# Tuning a minibinder against SpoVG

The target is the putative septation protein SpoVG from Oscillospiraceae.

Target sequence: MEITDIKVKPLQGYPRLKAIVSITLDDQLIINDIRLIETGNKTVIDFPKDTFARIHNKESFVPVPELRKTLEATAVRAYQESIGGQKNV

Starting minibinder: GKKEKILKTLRFSMIDEKGNEVRLKLNIIEVGGEKRARLVLSKRGASKKDARRAFRMMIDFYTALDPELKKLIEKEGVEKQFEEKLSKLN

All structures and binding outcomes here are computed predictions rather than measurements.

## 1. What do F12D and F61W do together?

The modelled interaction gets weaker. In the starting binder, the first parent, strand residue F12 rests against target I6 and V8, while helix residue F61 meets target I6, L71, T74 and A75. The variant cannot be placed reliably, but both a charge and a larger ring could disturb this largely hydrophobic patch.

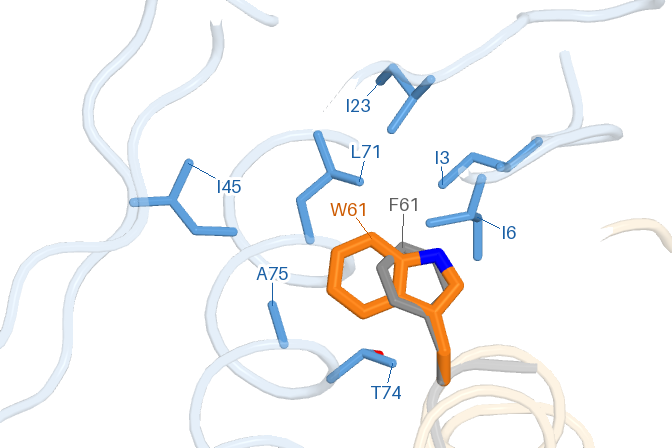
F61W overlaid on the parent's pose, with the old side chain gray, the new one orange and target residues, including I6, L71 and T74, blue. Each close-up shows one of several predicted models, with close polar atoms joined by dashes; the text follows the consensus of the predictions, so the two can differ.

## 2. How does the loop substitution E17F fare?

It is predicted to be damaging. Binder E17 lies against target L11 and hydrogen-bonds to the backbone of target Q12. Phenylalanine's side chain cannot form that bond, a plausible cause, although the variant's binding mode is uncertain.

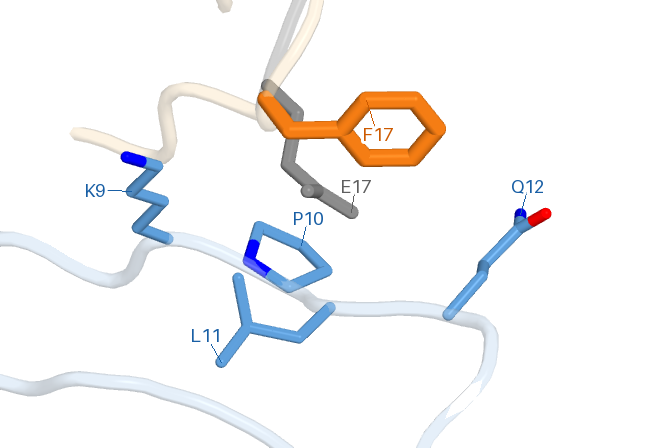
E17F overlaid on the parent's pose, beside target L11 and Q12.

## 3. What happens with L10P and R11E in the strand?

This variant is inferior by the score. Binder L10 only grazes the target, but R11 forms backbone hydrogen bonds with target T4 and I6 and salt bridges with target D5 and D27. No dependable complex emerges; proline may distort the strand, and glutamate may repel the aspartates.

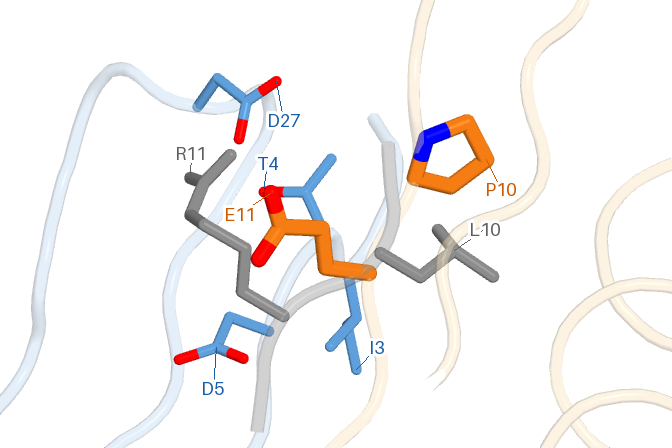
L10P and R11E near target I3, T4, D5 and D27.

## 4. How about I15V with E17R?

The modelled interaction weakens. Binder I15 pairs with target V8 through its backbone, which valine could also do. That casts suspicion on arginine replacing binder E17 beside target L11 and Q12, though without a trustworthy structure this remains a guess.

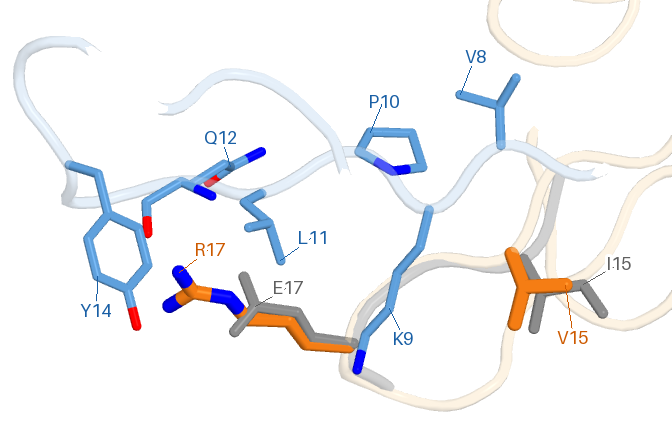
I15V and E17R overlaid on the parent's pose, along target V8 to Q12.

## 5. What is the effect of E17K and A64S?

The pair is predicted to be damaging, and its placement is unresolved. Lysine reverses the charge of binder E17, while serine makes the helix more polar where binder A64 touches target T74. Either could contribute, but the results so far suggest the loop prefers glutamate.

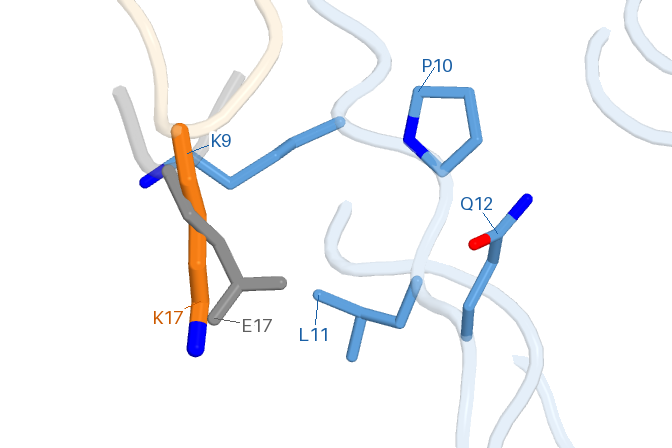
E17K beside target K9, P10, L11 and Q12.

## 6. How does the helix respond to D60L and F61E?

The variant scores as inferior to the parent. Leucine removes a negative charge near target E81, but glutamate introduces one where binder F61 met target I6 and L71. The new contacts are unknown; burying a charge may outweigh any relief.

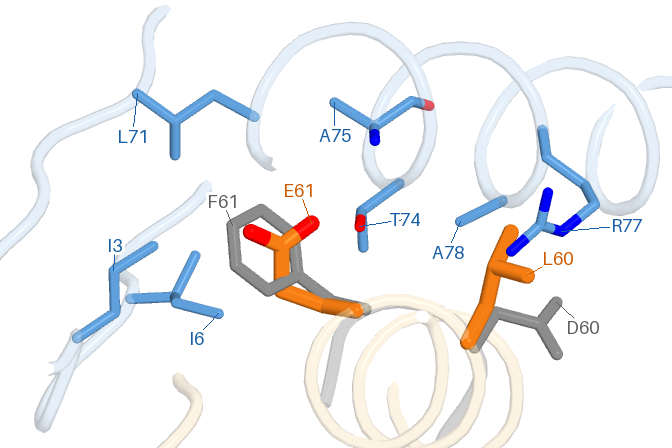
D60L and F61E overlaid on the parent's pose, near target I6, L71 and R77.

## 7. What if F61E comes with D60E?

The modelled interaction again gets weaker, with no reliable binding geometry. Binder position 60 keeps the charge that sat near target E81. Since this variant and the previous one share F61E, losing hydrophobic packing there is the simplest explanation.

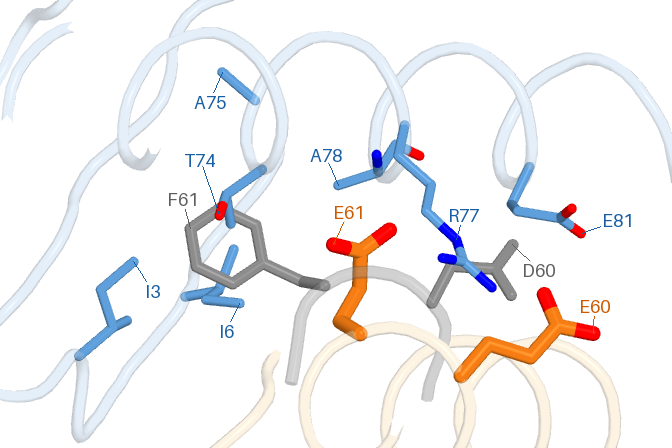
D60E and F61E near target I6, T74, R77 and E81.

## 8. What comes of F12S and F61Q?

These substitutions are predicted to be damaging. Both binder rings that covered target I6 become neutral, polar groups, and the model settles on no convincing complex. Even uncharged polar side chains seem a poor match for this patch.

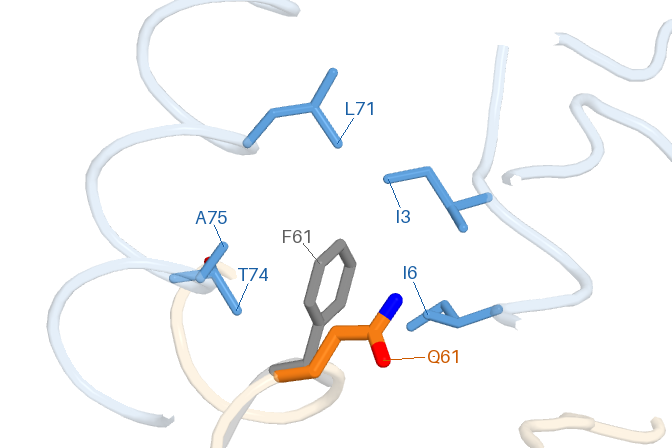
F61Q overlaid on the parent's pose, among target I6, L71, T74 and A75.

## 9. What does M57A do in the helix?

It is predicted to be advantageous, and this variant becomes the parent. Binder M57 lay against target V8 and A78, whereas alanine makes no consistent contact, and binder R53 also leaves target S82. Lost contacts do not explain the gain, though methionine may have crowded the interface.

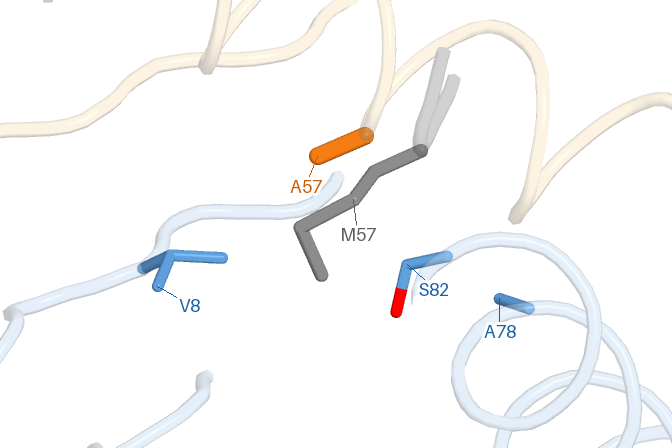
M57A facing target V8, A78 and S82.

## 10. How do S13L and L65V fare?

The modelled interaction gets much weaker. Binder S13 pairs through its backbone with target I6 and V8, while helix residue L65 only brushes target T70. A bulky leucine might hinder strand pairing, or valine might unsettle the helix, but there is no dependable structure to consult.

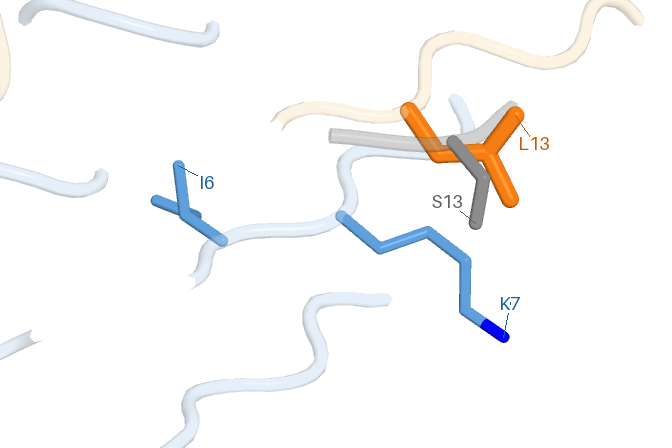
S13L beside target I6 and K7.

## 11. What follows from R11N with Y62V?

This variant is far inferior by the score, and its pose is uncertain. Asparagine cannot reproduce binder R11's salt bridges to target D5 and D27. Valine lacks the hydroxyl and ring with which helix residue Y62 engages the target's D5 backbone and I6. Both losses could matter.

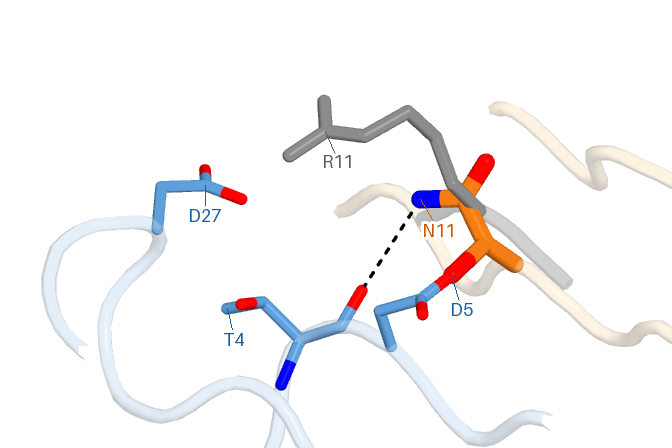
R11N near target T4, D5 and D27.

## 12. What does R11D do alone?

It is predicted to be severely damaging. An acid replaces the binder arginine that paired with target D5 and D27. Although the complex cannot be modelled confidently, this substitution isolates position 11, where attraction has probably become repulsion.

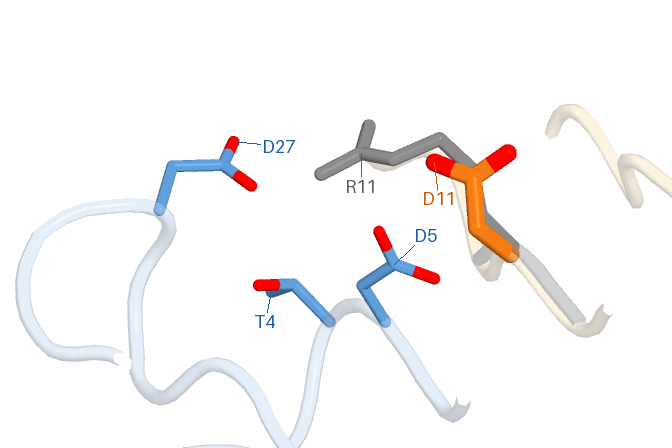
R11D overlaid on the parent's pose, beside target T4, D5 and D27.

## 13. What happens with R53K and F61V in the helix?

The modelled interaction gets much stronger, and both substitutions are carried forward. Binder F61 touched target I6 and T74; valine keeps I6 and meets target R77 and A78. Binder K53 reaches target G84, where arginine had no steady partner.

The strand adjusts too. Binder K8 gains packing with target E2, and binder F12 with target A78. Binder M14 moves from target P10 to S82, and binder R11 loses its salt bridge to target D5. The smaller valine may let the binder settle differently, though neither substitution is tested alone.

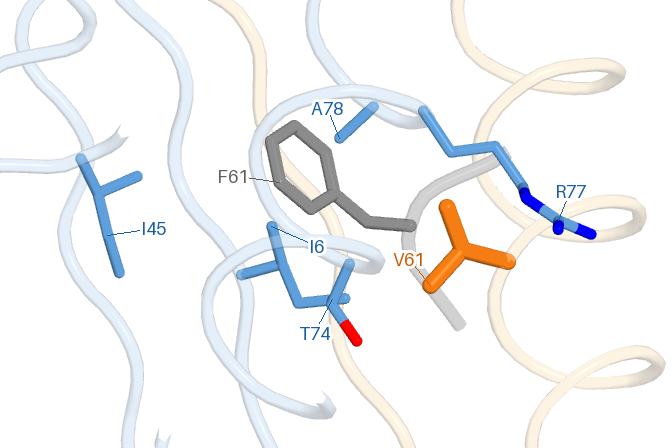
F61V among target I6, T74, R77 and A78.

## 14. How does the strand take R11N and F12Y?

The result is inferior by the score. Binder N11 keeps the backbone pairing and adds a hydrogen bond to target T4, but forfeits the salt bridge to target D27. Binder Y12 retains target I6 and A78 while losing V8, and binder Y62 loses its bond to the target's T4 backbone. The added bond apparently cannot compensate.

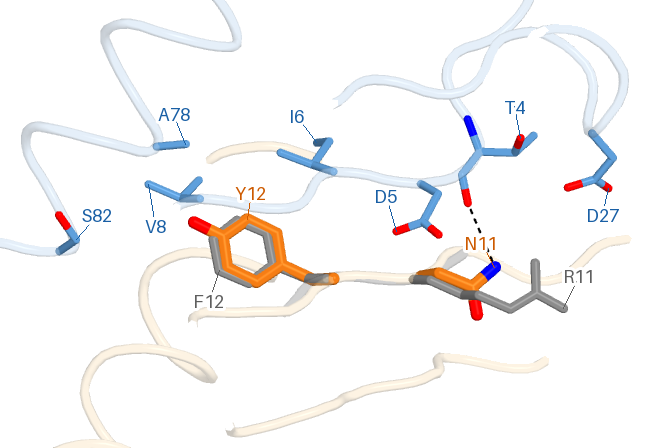
R11N and F12Y near target T4, I6, V8, D27 and A78.

## 15. What do I15E and D60S change?

The variant is superior by the score and becomes the parent. Binder D60 sat near the like charge of target E81, whereas serine hydrogen-bonds to target R77 and E81. Binder E15 keeps its backbone bond to target V8 but loses packing on target K9. Replacing repulsion with hydrogen bonds is a plausible explanation, but the two effects cannot be separated.

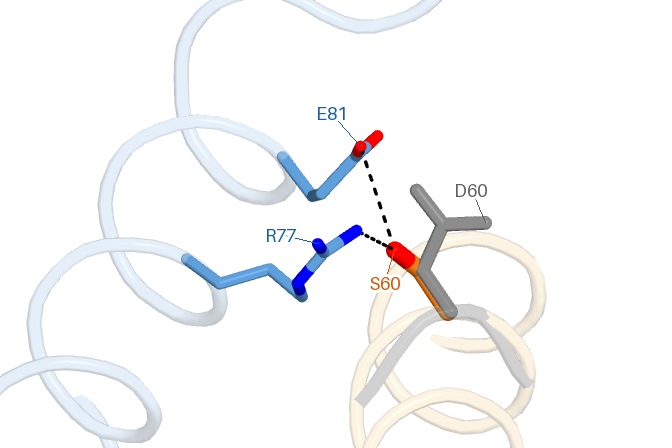
D60S beside target R77 and E81.

## 16. How about S13E with Y62L?

Together they weaken the modelled interaction. Binder E13 preserves strand pairing and touches target K7, but brings its charge close to target D5. Binder L62 gives up tyrosine's packing on target I3 and I6 and its bonds to the target backbone at T4 and D5. A new salt bridge between binder E15 and target K7 seems insufficient to offset this.

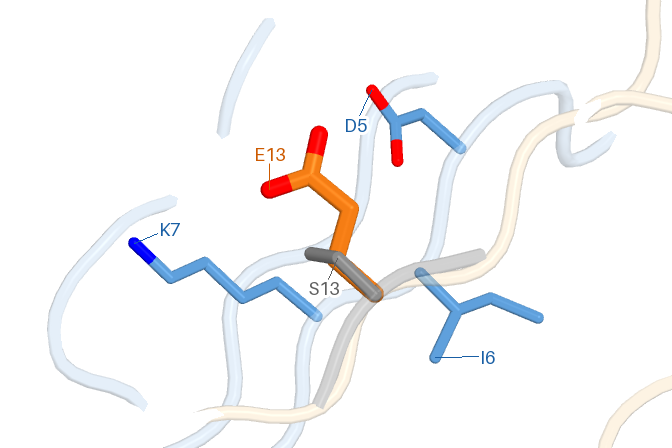
S13E near target D5, I6 and K7.

## 17. What is the effect of R11N with V61W?

The combination is predicted to be highly damaging. Binder N11 again loses the salt bridge to target D27. Tryptophan reaches target V21, T74 and A75 but leaves R77, and binder F12, M14 and A57 lose target A78, S82 and E81, respectively. The large ring may pry its neighbours off the target helix, although its share of the loss is not isolated.

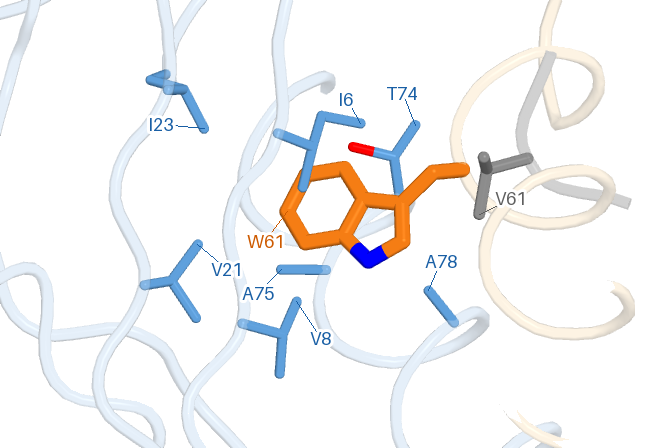
V61W among target I6, V21, T74, A75 and A78.

## 18. What do the charge reversals K8D and R11E do?

They make the modelled interaction far weaker. Binder K8 and R11 formed salt bridges with target E2 and D27; their acidic replacements sit near target E2 and D5. Binder R23 also approaches the like charge of target K7, and binder L65 leaves target I3. Backbone pairing survives, which points to electrostatics as the likely cause.

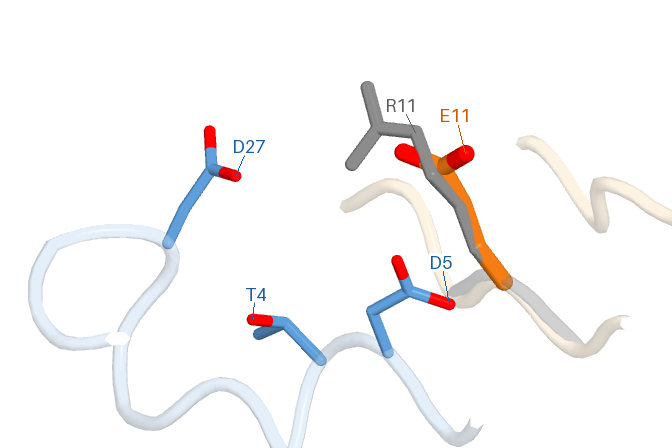
R11E beside target T4, D5 and D27.

## 19. How does L10M fare in the strand?

It is predicted to be tolerated, scoring about level with the parent, which is retained. Binder L10 skims target I3 and T4, and methionine skims only T4, so this side chain probably contributes little. A new contact between binder K53 and target I83 brings no evident benefit.

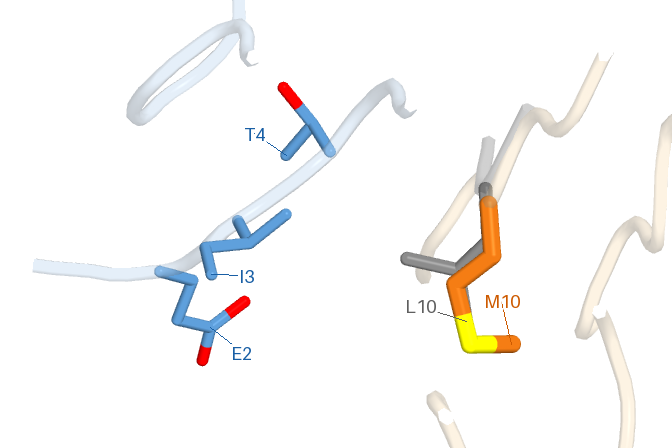
L10M near target E2, I3 and T4.

## What this target wants from a binder

The best design carries I15E, R53K, M57A, D60S and F61V. It is far superior to the start by the score, and its interface is confidently predicted.

Final sequence: GKKEKILKTLRFSMEDEKGNEVRLKLNIIEVGGEKRARLVLSKRGASKKDARKAFRAMISVYTALDPELKKLIEKEGVEKQFEEKLSKLN

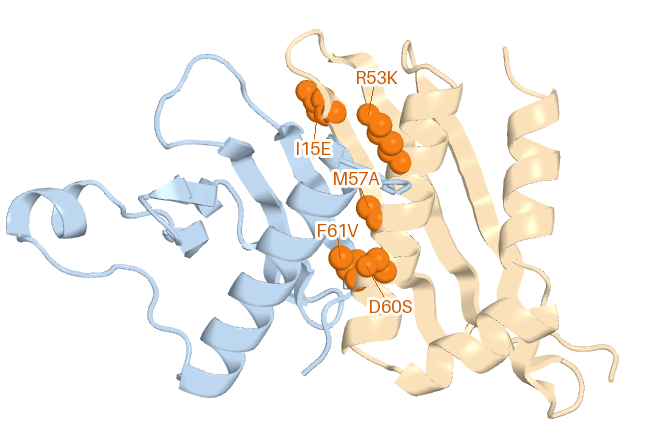
The final complex, with the target pale blue, the binder pale orange and side chains that differ from the start as orange spheres.

The predictions favor a binder strand whose positions 11, 13 and 15 pair with the target backbone at T4, I6 and V8. Binder K8 and R11 supply positive charges for target E2 and D27, binder F12 covers target I6, V8 and A78, and binder E17 bonds to the backbone of target Q12.

On the binder helix, they favor compact side chains: alanine at 57 and, with less certainty because each arrived in a pair, polar serine at 60 and hydrophobic valine at 61. Binder Y62 offers both a ring for packing and a hydroxyl for the target backbone.

The clearest things to avoid in the binder are an acid at 11 and replacing glutamate at 17. Paired substitutions also argue against polar residues at 12 or 61, tryptophan at 61, larger residues at 13, aliphatic replacements at 62 and proline in the strand.